Side-chain replacements in a nanobody designed against a BolA-like protein

The target is a BolA-like protein from Dikarya.

Target sequence: MASQTPIEDAIRQKITAALKPTTLDIHNDSHLHAHHEPMQGVTSKETHFRVIITSESFQSKMQAARHRLVYSLLKDELAQEGGIHALQLRTMTPEEEAKRKAQEAEAE

Starting nanobody, numbered sequentially along the chain: QLQLVETGGGLVKPGGSLRLSCVVSGFTIDDYQMAWVRQAPGKELEWVSSIFVFLRIIYYEDSVKGRFTISTDNAKNTLYLQMSSLKPEDTAVYYCARLGFGGGGGFYWGQGTQVTVSS

Modelled complex:
Amino acid sequence: MASQTPIEDAIRQKITAALKPTTLDIHNDSHLHAHHEPMQGVTSKETHFRVIITSESFQSKMQAARHRLVYSLLKDELAQEGGIHALQLRTMTPEEEAKRKAQEAEAE
Amino acid sequence: QLQLVETGGGLVKPGGSLRLSCVVSGFTIDDYQMAWVRQAPGKELEWVSSIFVFLRIIYYEDSVKGRFTISTDNAKNTLYLQMSSLKPEDTAVYYCARLGFGGGGGFYWGQGTQVTVSS
């Protein structure tokens, strides 16, 4: 049976294989209006994503290098018809994620 | 400091052309997804075009495909939008944006440049 979310599935498969993340949260924002979006005519598709990735593979890499790595891994999904038009990334090492979680717990 | 400065807007008649420029400082555009977005009066923000320069991957919104061309000059760290066959519906403030969220990889945009297409 064909997947209902083929782009999200491809993101998950490729990022998991290449980066072995300890956290991988994939959000399809094609339907959200948080930024007075829209890509009109595309809000019901898999065209806008926020992806949160925690991986040891990001250790000692600056944000620019992390972005280039992820974009390269997903180049087919970025280039295909009906694919990703906007890809927003948050990339962390496990240490960075632990610090963020500790800060969030303190604020609550 | 990160800065994106859009220029090149103005008043143009239908069918005319404009070239928008976005001079970027504080980061290298080749490393991120860059985009043009626009906001027409009384409307929500609309994606226009995006680019991953080092991958040579470009997206255009259907309403501008064939009329607008996104490009870069990496030596000048500058993003361009060449607009032709302009229509009144293209009237908007145009923003240059770097995509991302959270931390040092966050979303940024400039002050915008006004494009007005009117007979």

All structures and effects on binding described here are computed predictions, and none has been checked by experiment.

The first variant carries G102->D in CDR3, at a glycine that only grazes target R90. The modelled interface is essentially unchanged in quality, and the starting design remains the parent. D102 rests against target Q63, while framework residue W47 loses its hydrogen bond to target H48. The gain and the loss may offset each other.

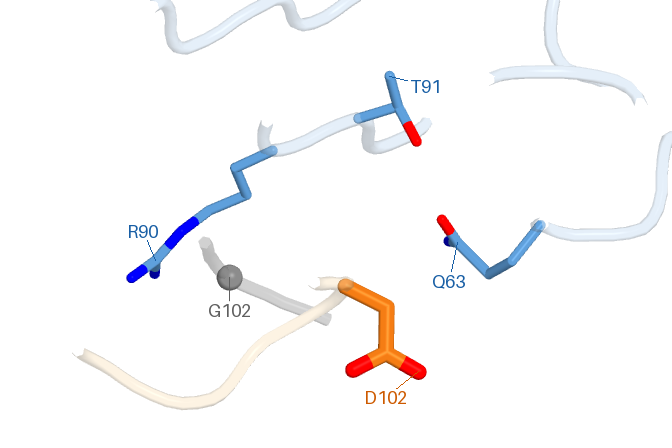
G102->D near target Q63, R90 and T91, with the old binder overlaid on the new pose, the old side chain gray, the new one orange and target residues blue. The close-ups each come from a single predicted structure, whose polar contacts are dashed; a bond that most other predictions lack is treated as absent in the text.

G104->D replaces a CDR3 glycine that has no stable contact with the target. The calculation favors this variant, and it becomes the parent. D104 makes only light contact with target Q63, too little to explain the gain. Its negative charge may suit a site that contains several arginines, or the side chain may restrain the glycine-rich loop.

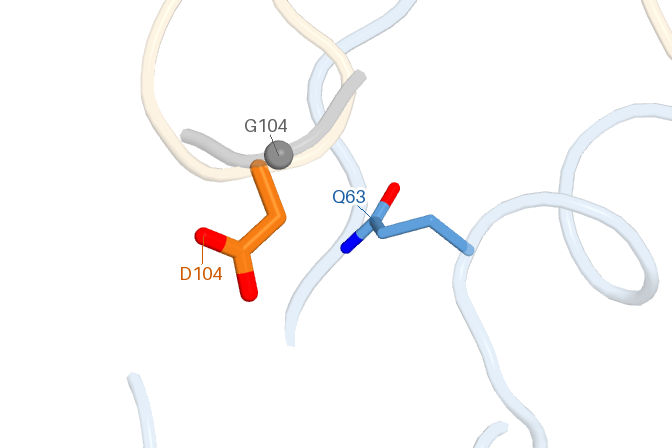
G104->D beside target Q63.

On this parent, G100->S adds a small polar side chain where CDR3 skims target Q88 and L89. The modelled interface deteriorates sharply. S100 hydrogen-bonds to target H67 and lies against H67 and L89, while binder L99 gains a backbone hydrogen bond with target L89 and binder F107 meets target Q88. However, binder D31 no longer packs against target R68, nor binder F101 against target V51. Making room for a side chain here may displace neighbors at a cost that the new bonds cannot repay.

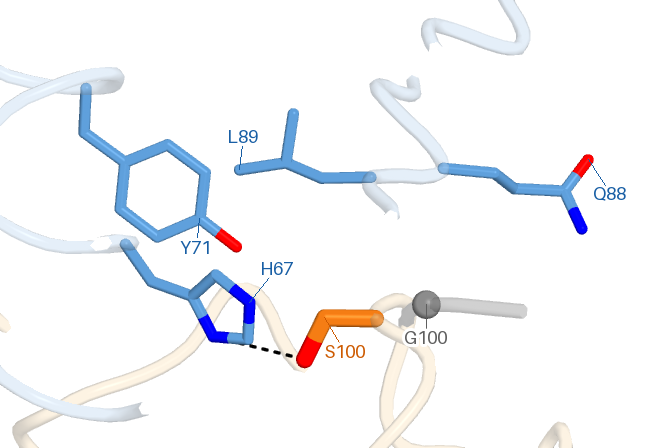
G100->S with target H67, Y71, Q88 and L89.

In CDR1, Q33->F replaces a glutamine that hydrogen-bonds to the backbone of target H85 and L87, sits against A86 and bonds through its own backbone to Y71. The variant is disfavored. F33 merely brushes target L78, the pose shifts, and binder D30 and D31 lose contacts with target R68, including the D30 salt bridge. A phenyl ring cannot reproduce the amide's hydrogen bonds, which probably help to position the nanobody.

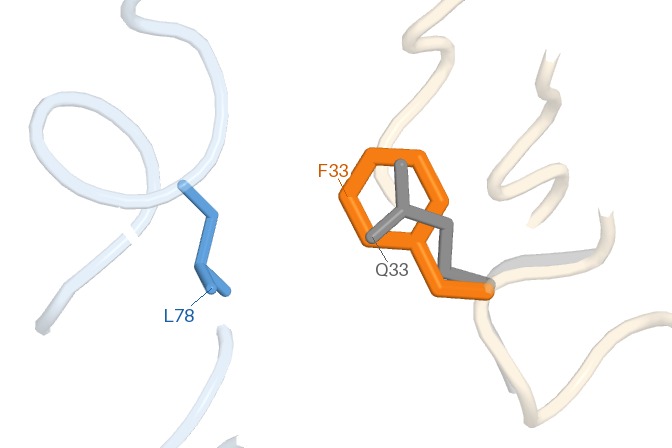
Q33->F near target L78, with the old binder overlaid on the new pose.

G105->V alters a CDR3 glycine in light contact with target Q63, H67 and L89. The calculation strongly disfavors it. V105 only grazes target Q88, and binder F101 loses both its contact with target V51 and its backbone hydrogen bond with target L89. The branched side chain likely interferes with the loop shape that seats F101 against the target strand.

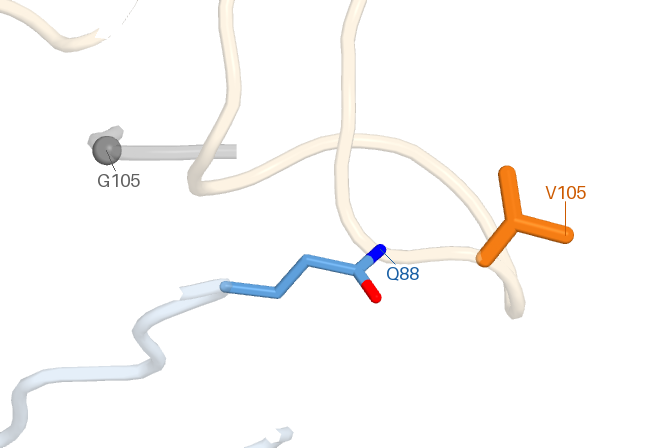
G105->V near target Q88, with the old binder superimposed on the new pose.

Y59->L removes the CDR2 aromatic ring that lies against target H85. A large deterioration of the modelled interface follows. The variant cannot be placed reliably on the target, so the contacts of L59 are unknown. A flat ring may fit the histidine in a way that a branched aliphatic chain cannot.

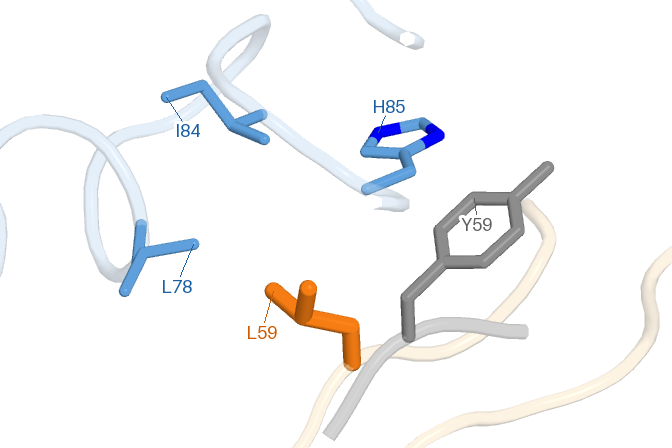
Y59->L with target L78, I84 and H85.

The variant G102->D + D104->P changes two CDR3 residues that lightly touch target R90 and Q63, respectively. It is disfavored relative to the parent. D102 forms a salt bridge with target R90, but P104 has no lasting contact and binder F101 loses target V51. Since G102->D alone was neutral in the starting design, the rigid proline or the lost charge at 104 is the likelier cause, although the pair does not isolate it.

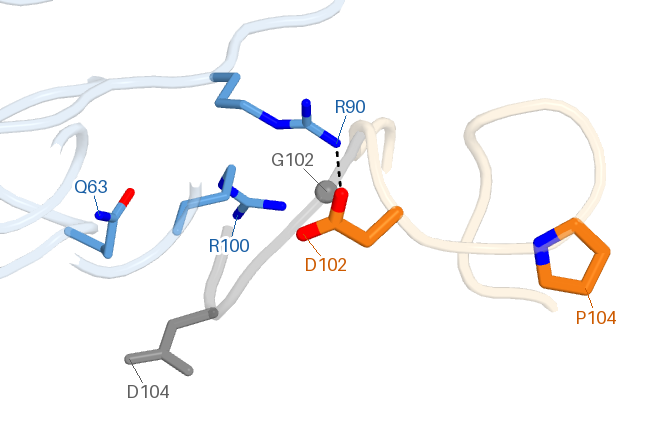
G102->D + D104->P with target Q63, R90 and R100.

G105->N puts an amide on the glycine that skims target Q63, H67 and L89. The modelled interface deteriorates. N105 hydrogen-bonds to target Q63, H67 and T91 and leans on R90, yet the backbone bond between binder F101 and target L89 disappears, as it does with valine. This suggests that the loop geometry allowed by glycine is worth more than the added polar contacts.

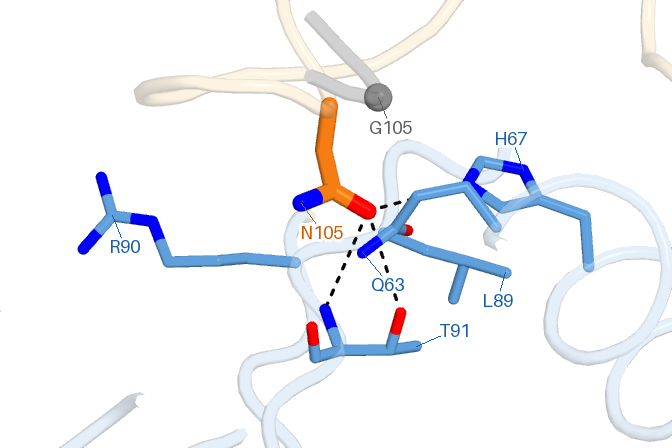
G105->N among target Q63, H67, L89, R90 and T91.

G102->Q introduces a long, neutral side chain at the glycine that grazes target R90. This replacement is strongly disfavored. Q102 finds no steady partner, binder L99 loses its packing with target Q88, and binder F101 loses target V51. Aspartate was tolerated here in the starting design, so the problem may be glutamine's length or lack of charge more than the removal of glycine.

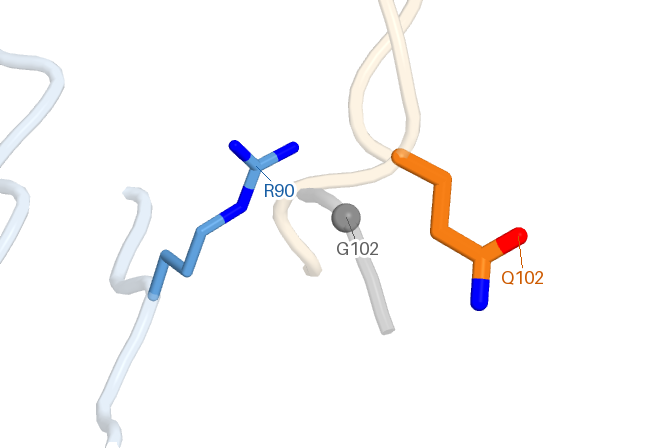
G102->Q beside target R90.

In CDR2, L55->F enlarges a residue that rests on Y71 of a target helix. The calculation disfavors the change. F55 keeps that contact and reaches target S72 and K75, but binder F54 loses target Y71 and binder D31 no longer packs against target R68. The adjacent phenylalanines may compete for the same helical surface.

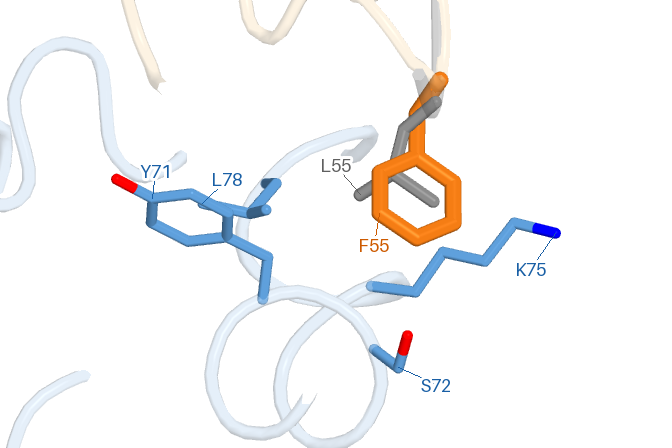
L55->F with target Y71, S72, K75 and L78.

Y32->H substitutes a smaller, more polar ring for the CDR1 tyrosine lying against target A64 and H67. The result is a deterioration of the modelled interface. Binder H32 has only a marginal contact with target Y71, and binder F101 loses target V51. Histidine probably cannot cover the patch of helix that tyrosine occupies.

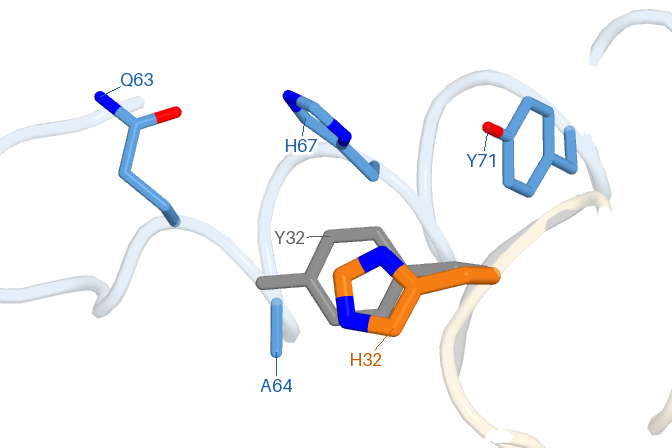
Y32->H with target Q63, A64, H67 and Y71.

L99->F + G100->D changes a CDR3 leucine packed against target A86 and Q88, together with the glycine that skims target Q88 and L89. The pair is heavily disfavored by the calculation. No reliable binding pose emerges, leaving no new contacts to interpret. Crowding against the target strand is plausible, but the effect cannot be assigned to either replacement.

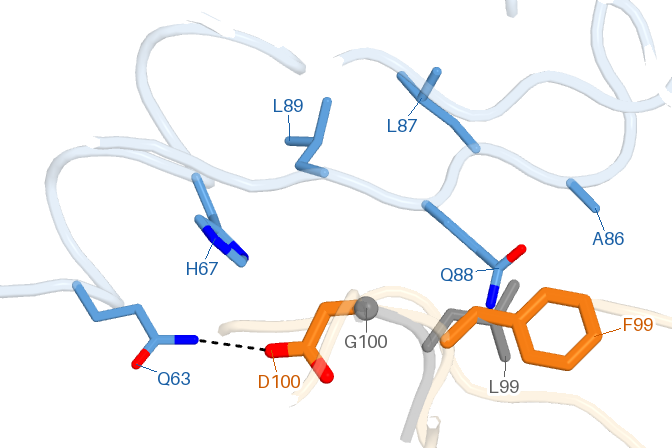
L99->F + G100->D with target Q63, H67 and A86 through L89.

In F54->I + G105->L, the original CDR2 phenylalanine lies against target R68 and Y71, and the glycine lightly touches target Q63, H67 and L89. The modelled interface deteriorates greatly. I54 retains only target R68, and the L105 backbone hydrogen-bonds to target Q88. Binder D30 loses its hydrogen bond and salt bridge to target R68, and binder D31 its packing there. Earlier results make position 105 a likely contributor, though the missing ring may also matter.

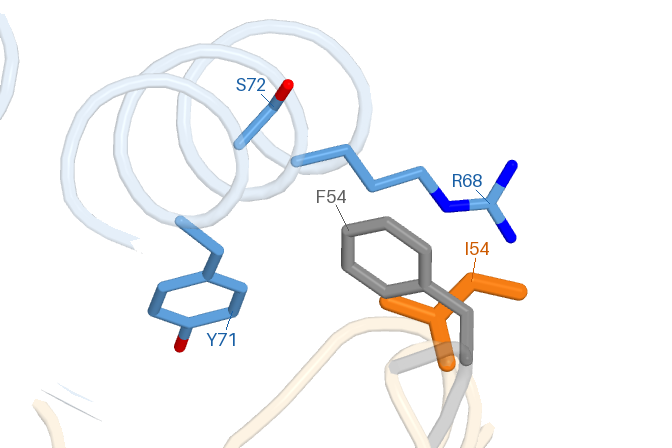
F54->I with target R68, Y71 and S72.

D104->S exchanges the aspartate at the edge of target Q63 for a small neutral residue. The variant is disfavored. S104 touches the same residue just as lightly, so the contacts do not explain the difference. The result suggests that aspartate's advantage over glycine comes from its charge, since merely having a polar side chain does not match it.

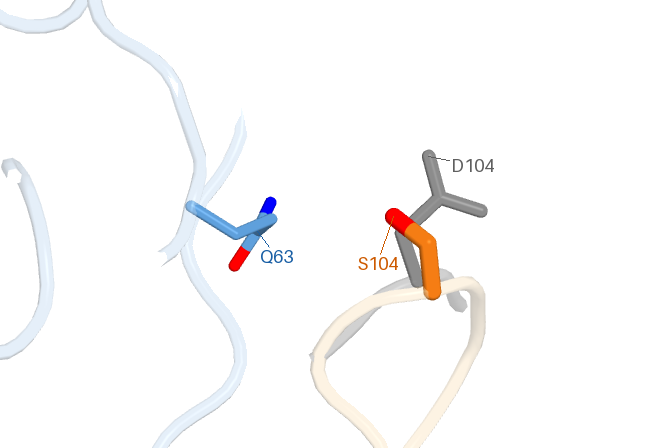
D104->S beside target Q63.

I57->V + G100->S shortens a CDR2 residue seated on target L78 and A79 and replaces the glycine bordering target Q88 and L89. The calculation disfavors the combination by a wide margin. V57 keeps only target A79, and S100 again hydrogen-bonds to target H67. The CDR3 backbone gains bonds to target L89 and R90, but binder D31, F52 and F101 lose packing with target R68, L87 and R50, respectively. G100->S alone is enough for a large decline, so the effect of valine remains uncertain.

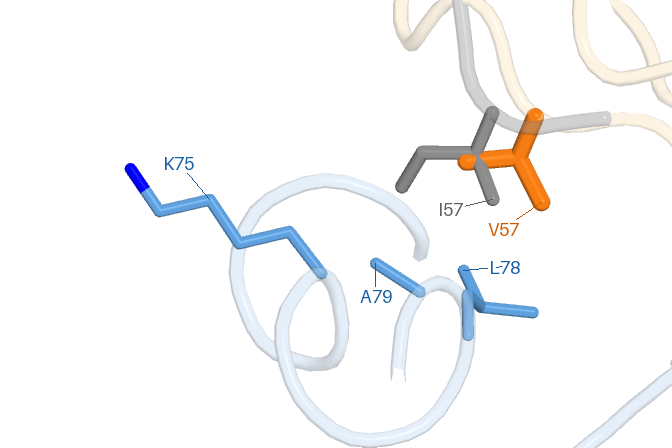
I57->V with target K75, L78 and A79.

Y59->N places a short amide where tyrosine meets target H85. Here the modelled interface deteriorates severely. N59 still contacts the histidine, while binder F52 loses target L87, a modest change for so large an effect. Together with the leucine result, this points to a need for tyrosine's size or aromatic surface.

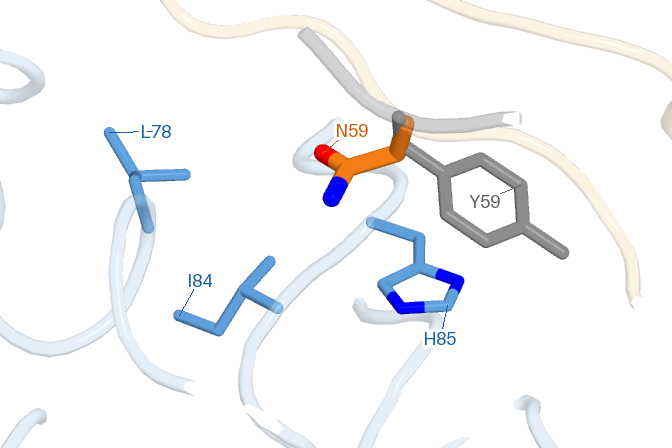
Y59->N with target L78, I84 and H85.

F101->L + G105->R alters two CDR3 positions. F101 nestles against target R50, V51, I52, Q88, L89 and R90 and shares a backbone hydrogen bond with L89, while G105 skims target Q63, H67 and L89. The variant is disfavored. L101 preserves these interactions except the one with target V51 and adds a backbone bond to target R90, whereas R105 only brushes target Q88. Leucine may fill the site less completely, but the loss of G105 could also account for the result.

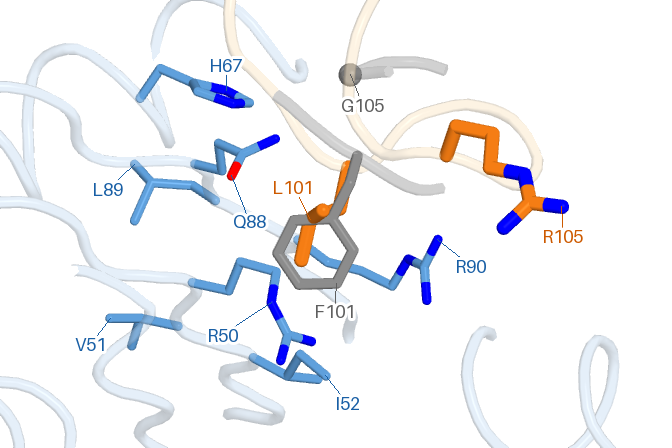
F101->L + G105->R with target R50, V51, I52, H67, Q88, L89 and R90.

F52->Y + D104->E adds a hydroxyl to the CDR2 ring contacting target Y71, L78 and L87, and lengthens the acidic residue that grazes target Q63. The modelled interface improves, and this variant becomes the parent. Y52 keeps only target Y71, while E104 now packs against target Q63. Binder Q33 trades its backbone bond to target Y71 for a side-chain bond and packing, and binder Y59 gains a hydrogen bond to target H85. At target R68, binder D30 loses its backbone bond and binder D31 its packing. Glutamate's longer reach with the same charge may help, as may the rearranged polar contacts around Y52, but neither replacement is tested alone.

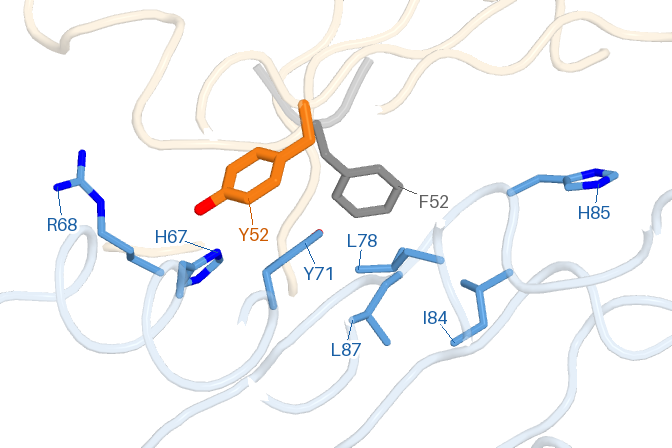
F52->Y with target H67, R68, Y71, L78, I84, H85 and L87.

On the new parent, G100->S + G102->D replaces one glycine that skims target H67, Q88 and L89 and another that grazes target R90. The calculation disfavors the pair, and the parent is retained. The new contacts are all marginal, with S100 near target H67 and L89, and D102 near target Q63, L89, R90 and R100. The earlier single replacements make serine the more likely cause.

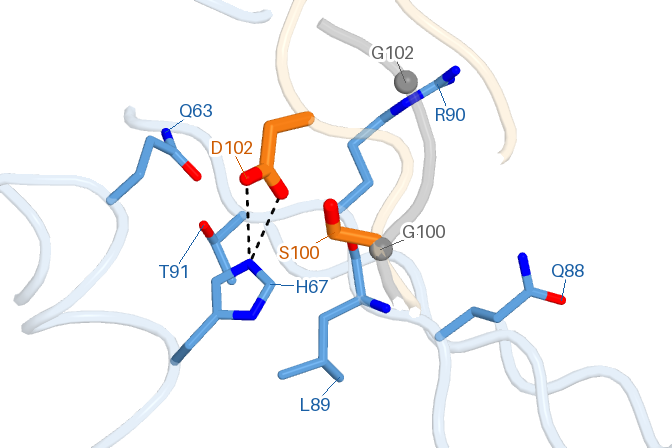
G100->S + G102->D with target Q63, H67, Q88, L89, R90 and T91.

The best design overall differs from the start by F52->Y + G104->E, with position 104 passing through aspartate. The calculation strongly favors it over the starting nanobody, and its interface is predicted with moderate confidence.

Final nanobody: QLQLVETGGGLVKPGGSLRLSCVVSGFTIDDYQMAWVRQAPGKELEWVSSIYVFLRIIYYEDSVKGRFTISTDNAKNTLYLQMSSLKPEDTAVYYCARLGFGGEGGFYWGQGTQVTVSS

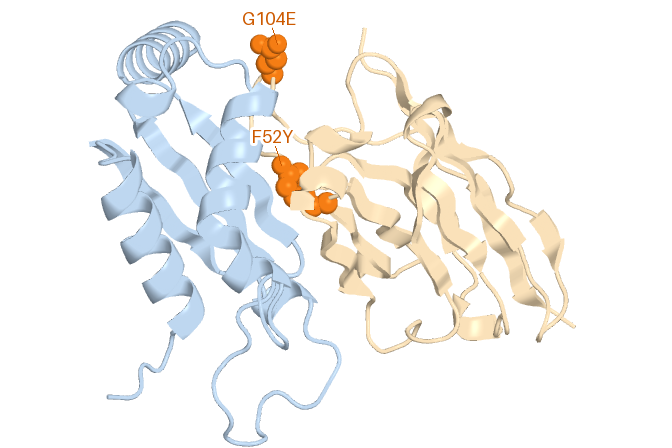
The final complex, with the target pale blue, the binder pale orange and the side chains changed by F52->Y + G104->E shown as orange spheres.

The predictions favor a binder that engages both the target's strands and the adjoining helical surface. On the strands, binder F101 supplies a large hydrophobic side chain against target R50, I52 and Q88 through R90, with a backbone bond to L89, while binder L99 covers target A86 and Q88. The amide of binder Q33 bonds to the backbone of target H85 and L87, and the tyrosine at binder position 59 both packs against and bonds to target H85. Binder W47 and S50 add contacts nearby but are not varied. On the helical surface, the favored arrangement has aromatic binder residues at 32, 52 and 54, aliphatic ones at 55 and 57, and a salt bridge from binder D31 to target R68.

In CDR3, the calculation prefers an acidic residue at 104, best as glutamate paired with Y52 in CDR2, and glycine at 100 and 105. Binder position 102 tolerates aspartate without benefit but not glutamine. The predictions also argue against smaller side chains at 32 and 59 and against phenylalanine at 33 or 55. Added hydrogen bonds or packing are a poor guide on their own here, because several variants that gain them disturb existing contacts and are disfavored overall.